# Minibinder substitutions against a Tat pathway signal sequence domain protein

The target was a Tat pathway signal sequence domain protein from Ascidiaceihabitans, possibly just one domain of it.

Target sequence: MQPMRHIFCVLTGLAALWGAAGSAGTTKGILMELNAADLVGEACRVTFVVTNQTDTPVDKAIYETVLFSEKGSVLMLTLFDFGALPTGVPRVRQFQVSDTSCSRIGMVLINGANTCTVAGDQNEICGSGLGTSSRIDIELKG

Starting minibinder: GEYTVEVDFEKFFKVVNGNVYVSVPIYPDEDEQINYIVKLDMTPEEVEALKGKTKTVEVKIDDETGEVKLIIK

Every structure and every verdict on binding here came from prediction, not measurement.

## Around target L79 and S98

The first mutant combined binder substitutions F12L and V38I. F12, in a loop, rested against the target's I62, L79 and D81, while V38, in the fourth strand, only grazed target S98. The mutant ranked level with the starting design, which remained the current lead. L12 made no lasting contact and I38 stayed marginal, so the aromatic ring's packing seemed dispensable here.

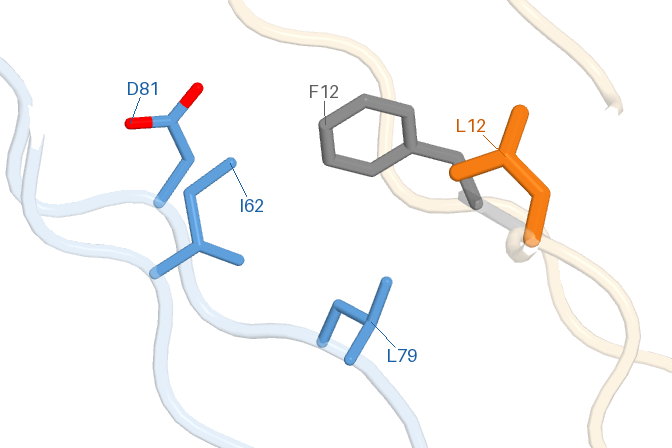
F12L beside target I62, L79 and D81, with the old side chain in gray, the new one in orange and target residues in blue. Here and below, any dashes link polar atoms that lie close in one sampled model; the text goes by what most predictions agree on, which may be fewer bonds.

V38I was then tried alone, at the same light contact with target S98. It was computed to be neutral and was not kept. Binder K39 gained a backbone hydrogen bond to target S98, but I38 itself still hardly reached the target, probably leaving its extra carbon little to do.

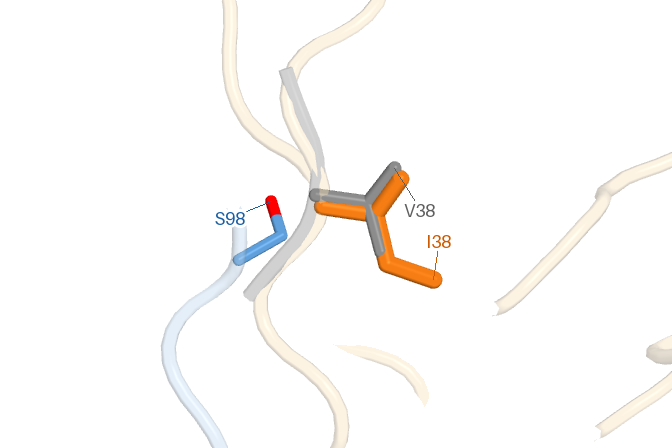
V38I beside target S98.

K14P and I37K came together. Binder K14, in the second strand, formed a salt bridge with target E64 and lay against L77, T78 and L79. Binder I37 packed against target M76, T78, F80, F95 and V97, and its backbone bonded to Q96 and S98. This mutant was a far poorer predicted binder, and no reliable bound arrangement emerged. Proline could have disrupted the strand, or lysine could have buried a charge in a largely hydrophobic patch; the pairing left the cause open.

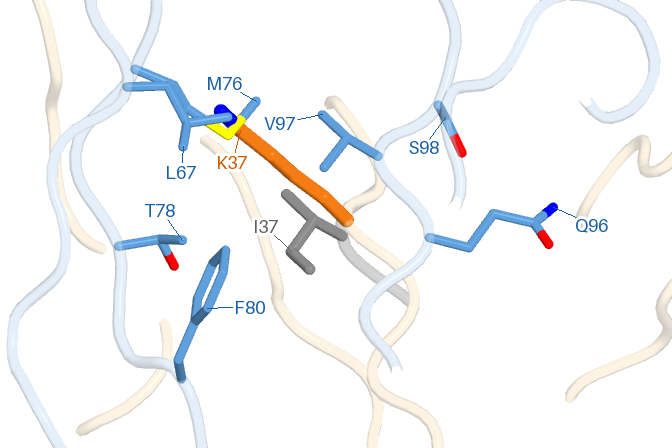
I37K laid onto the earlier design's pose, with target L67, M76, T78, F80, Q96, V97 and S98.

K11S shortened a binder loop residue that brushed target L79 and T115. The ranking hardly moved, and the starting design stayed in place. S11 lay loosely near target L79 and N114, suggesting that neither the length nor the charge of lysine mattered much at this edge.

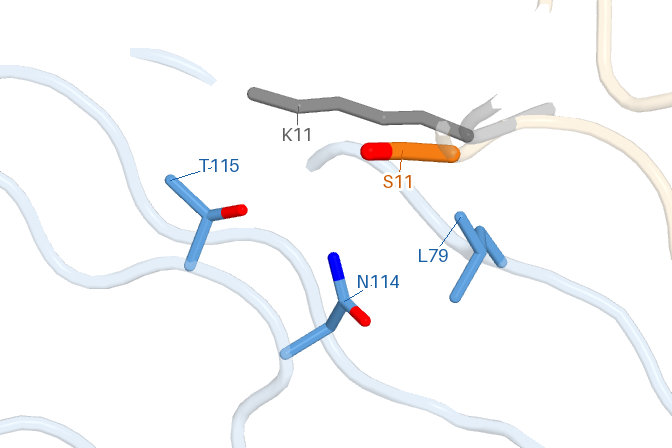
K11S near target L79, N114 and T115.

## Beside target D81 and T78

P25V replaced a proline in the binder's third strand that made only glancing contact with target D81. The mutant scored above the starting design and became the current lead. V25 packed against D81 and binder K39 gained a backbone bond to target S98, although binder K14 and S23 lost contacts with target L79. Valine suits strands and restores the backbone NH that proline lacks, so a more regular strand may have helped alongside the closer packing.

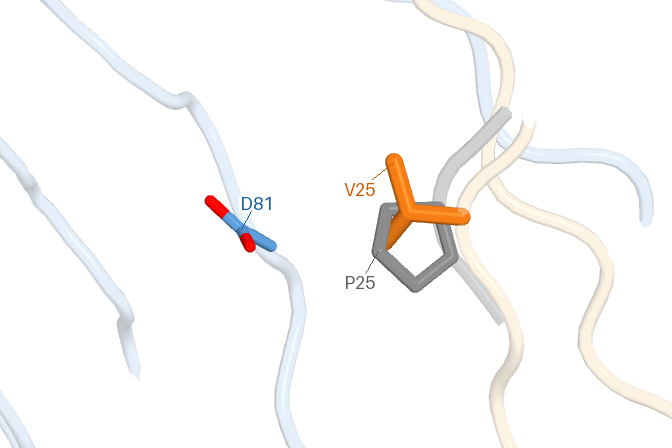
P25V beside target D81.

Q33E changed a residue in the binder's fourth strand that hydrogen bonded to the backbone of target D81 and leaned on R93. It was computed to be unfavorable. E33 still touched R93 but lost the hydrogen bond. Glutamate has nearly the shape of glutamine, yet its side chain cannot donate a hydrogen bond, and its negative charge was probably unwelcome near D81.

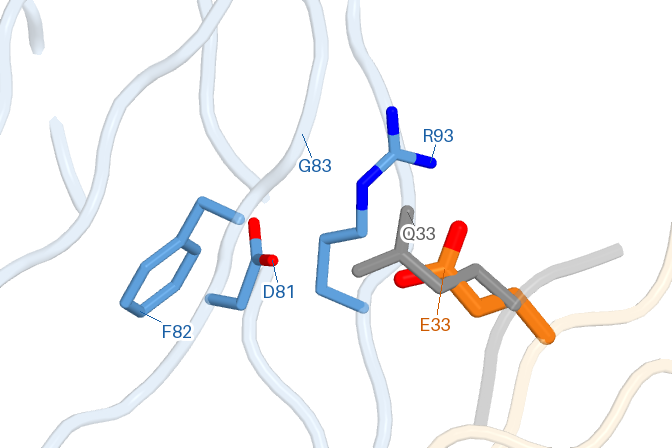
Q33E among target D81, F82, G83 and R93.

N35P fell in the middle of the same strand. Binder N35 paired backbone to backbone with target Q94 and Q96, bonded to the backbone of D81 and packed against F95. The mutant ranked far worse, and the prediction could not place it on the target with confidence. Proline removes both the backbone NH and the side-chain amide, which likely broke the pairing that joined the binder's sheet to the target's.

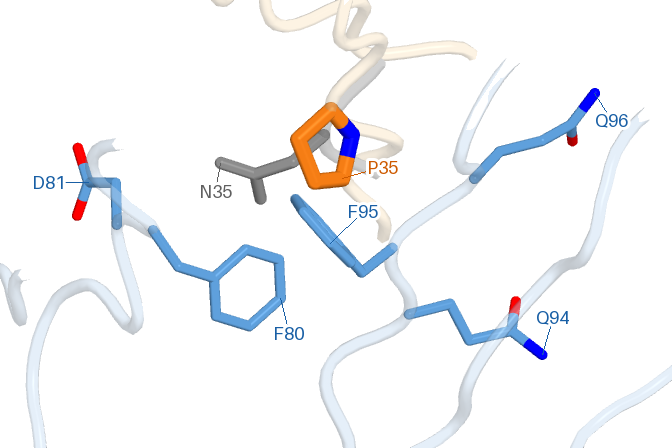
N35P with target F80, D81, Q94, F95 and Q96.

The next mutant carried K14H and S23N, on the binder's second and third strands. In the current lead, K14 lay against target T78 and S23 hydrogen bonded to it. The pair made a better predicted binder, and both substitutions were carried forward. H14 added a hydrogen bond to T78 while keeping the packing, and N23 bonded to both T78 and the backbone of target L79. Compact polar side chains appeared to suit this stretch, though neither substitution was tried alone.

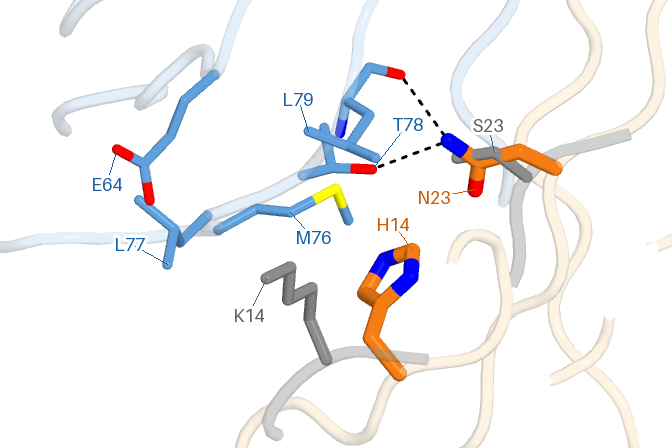
K14H and S23N facing target E64, M76, L77, T78 and L79.

Q33N was paired with V68S. Binder Q33 bonded to the backbone of target D81, packed on R93 and paired its backbone with Q94; V68, in the binder's sixth strand, only skimmed target Q96. The mutant scored far below the current lead. N33 kept only the D81 bond, and S68 lay loosely by target S98. Binder N23, Y36 and K39 also lost contacts with target T78, R45 and D99, respectively. Asparagine may have been too short, or serine may have weakened the binder's sheet, and the two effects could not be separated.

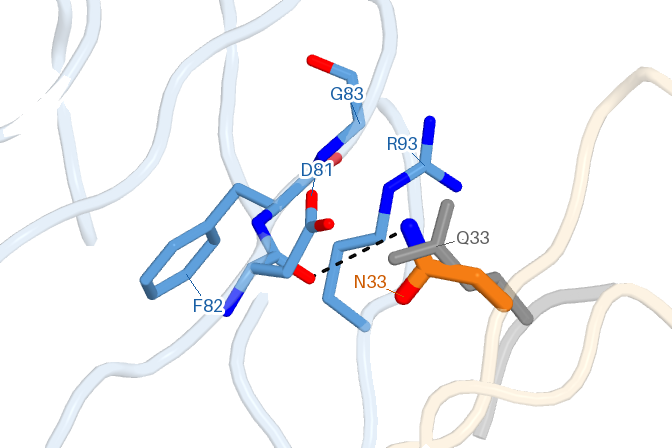
Q33N among target D81, F82, G83 and R93.

## Along the paired strands

K39G removed a side chain from the binder's fourth strand. K39 packed against target D99 and formed a salt bridge with it, while its backbone bonded to S98. Predicted binding was essentially unchanged, and the lysine was retained. G39 kept only the backbone bond, implying that the salt bridge contributed little, as is common for ion pairs exposed to water.

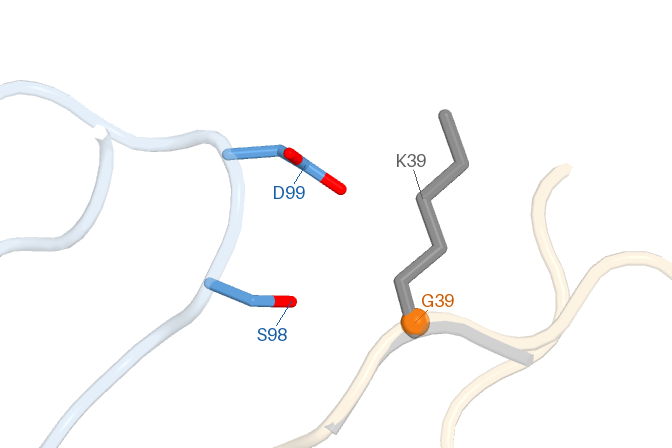
K39G beside target S98 and D99.

Y36W enlarged a binder residue that hydrogen bonded to target R45 and rested on Q96. The substitution was computed to be strongly unfavorable, leaving no dependable model of the complex. Tryptophan lacks the tyrosine hydroxyl, and its wider ring may not have fitted beside the paired strands, but there were no new contacts from which to judge.

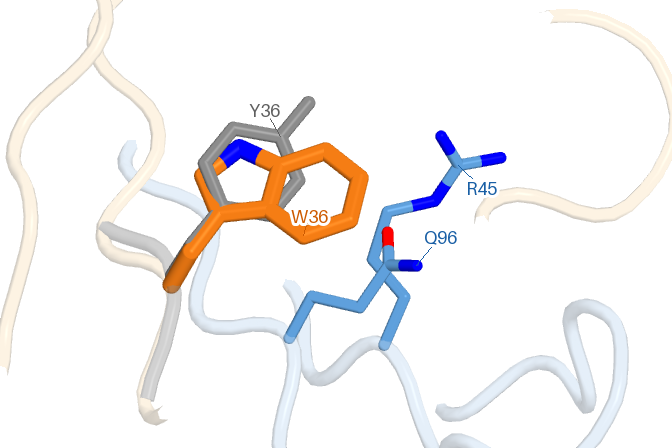
Y36W beside target R45 and Q96.

Q33Y put an aromatic ring in place of the binder glutamine that engaged target D81, R93 and Q94. It ranked far worse than the current lead. Yet Y33 kept those contacts, added hydrogen bonds to target D81 and the backbone of G83, and packed against D81 and F82. Binder T65 even gained a backbone bond to target G41. The contacts did not explain the drop, a reminder that a busier modelled interface need not rank better.

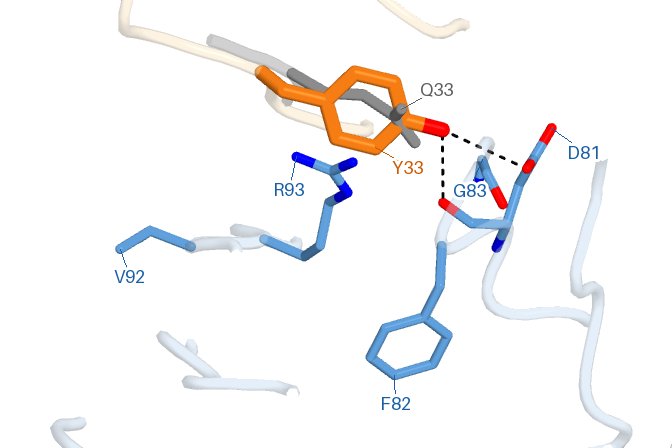
Q33Y among target D81, F82, G83, V92 and R93.

D31Y altered the loop preceding the binder's fourth strand, where D31 was in faint contact with target R91 and R93. The mutant scored about even with the current lead and was set aside. Y31 bonded to R93 through its backbone, which requires no particular side chain, so the position looked tolerant.

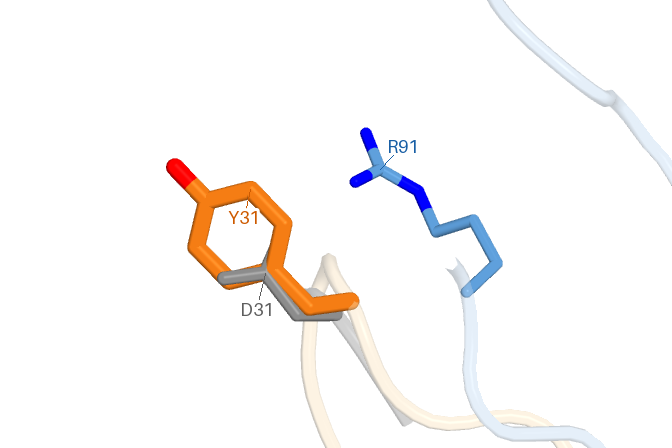
D31Y near target R91.

I34W introduced bulk where binder I34 packed against target Q94. The result was a poorer predicted binder. W34 scarcely met Q94, and neighboring Y36 lost its hydrogen bond to target R45, although binder I37 regained contact with target F95. The large ring probably sat less well than isoleucine and disturbed the tyrosine on the same face of the strand.

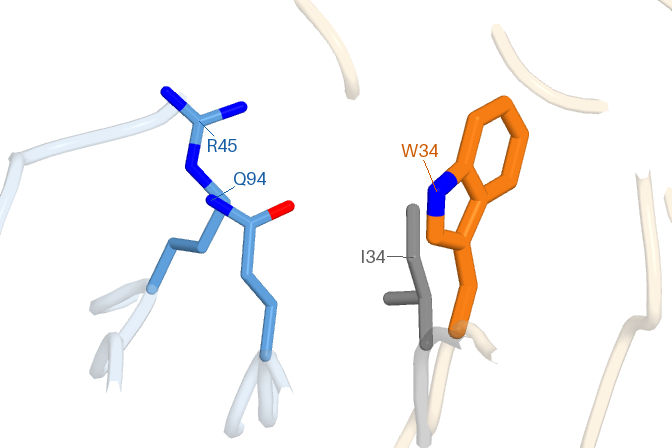
I34W beside target R45 and Q94.

## The binder's second strand and its flanking loops

F13L changed a second-strand binder residue that had no persistent contact with the target. This mutant ranked better and took over as the current lead. L13 did not engage the target either, but binder N17 gained a hydrogen bond to the backbone of target V74. Any benefit was presumably indirect, perhaps through a shift in how the strand sat, and the contacts alone could not establish it.

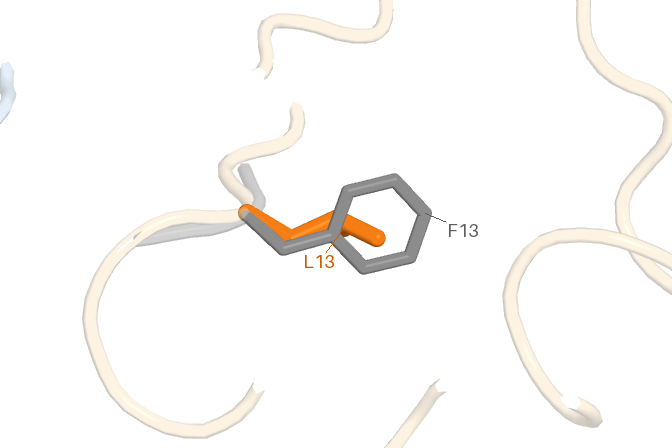
F13L, with no target residue close enough to be drawn.

F12H made a polar ring of the binder loop residue that now packed only against target L79. It scored below the current lead. H12 held no stable contact, and binder N23 lost its bond to target T78. Leucine had also lost contact here, without penalty in an earlier background, so the likelier problem was polarity in a hydrophobic setting.

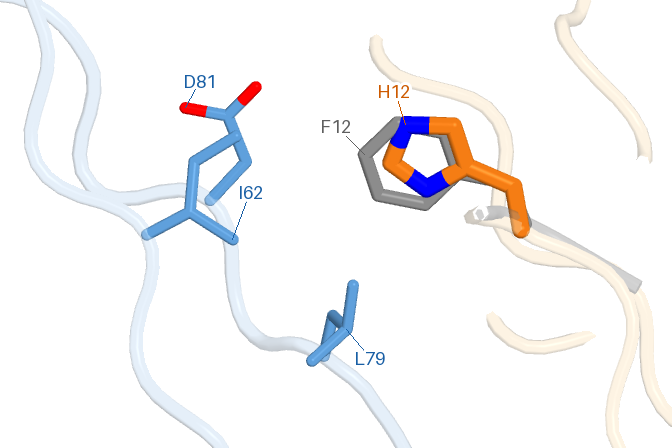
F12H beside target I62, L79 and D81.

V16L and N17Y were made together. Binder V16 packed against target M76, and N17, in the following loop, bonded to the backbone of target V74. The pair was computed to make little difference and was not adopted. L16 and Y17 preserved both interactions, while binder H14 traded its bond to target T78 for one to the backbone of L77. This edge seemed to accept larger side chains without rewarding them.

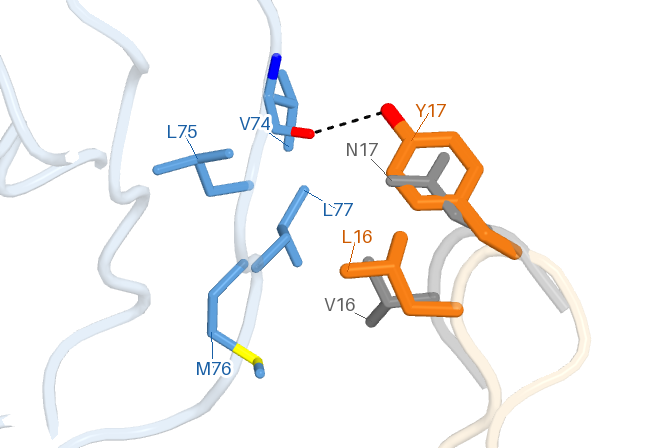
V16L and N17Y alongside target V74, L75, M76 and L77.

## The whole interface

The best design overall was the F13L mutant, which also carried P25V, K14H and S23N. It ranked far better than the starting design, and its interface was predicted with confidence.

Final minibinder: GEYTVEVDFEKFLHVVNGNVYVNVVIYPDEDEQINYIVKLDMTPEEVEALKGKTKTVEVKIDDETGEVKLIIK

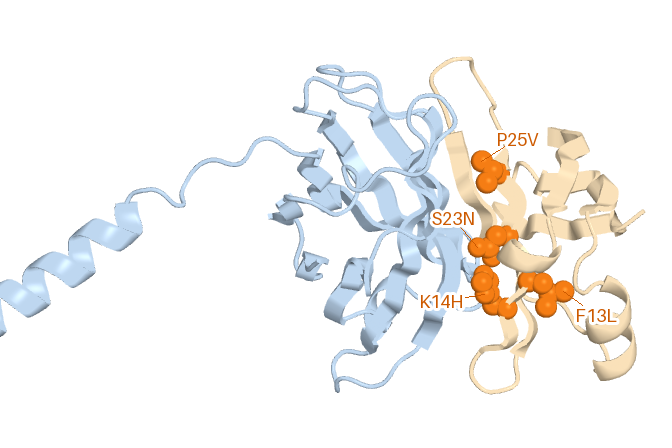
The final complex, with the target in pale blue, the binder in pale orange and side chains that differ from the start as orange spheres.

The predictions favored a binder whose fourth strand, from Q33 to K39, paired with the target's backbone at Q94, Q96 and S98. Along it, they favored glutamine at 33 and asparagine at 35, both bonding to the backbone of target D81. Isoleucine at 34 lay on target Q94, tyrosine at 36 reached R45, and hydrophobic I37 covered target M76, F80 and V97, though its role was never isolated.

Beside that strand, the models preferred compact polar residues at binder positions 14 and 23 for target T78 and L79, judged as a pair. They also preferred valine at 25 against target D81, leucine at the noncontacting position 13, and a nonpolar residue at 12. Binder V16 and Y21 supplied further packing on target M76. Positions 11, 16, 17, 31, 38 and 39 tolerated the substitutions tried, with no predicted gain.

The predictions argued against proline at binder position 35, tryptophan at 34 or 36, histidine at 12, and glutamate or tyrosine at 33, as well as the combinations K14P with I37K and Q33N with V68S. Above all, they favored keeping the paired strand intact and refining the strands beside it.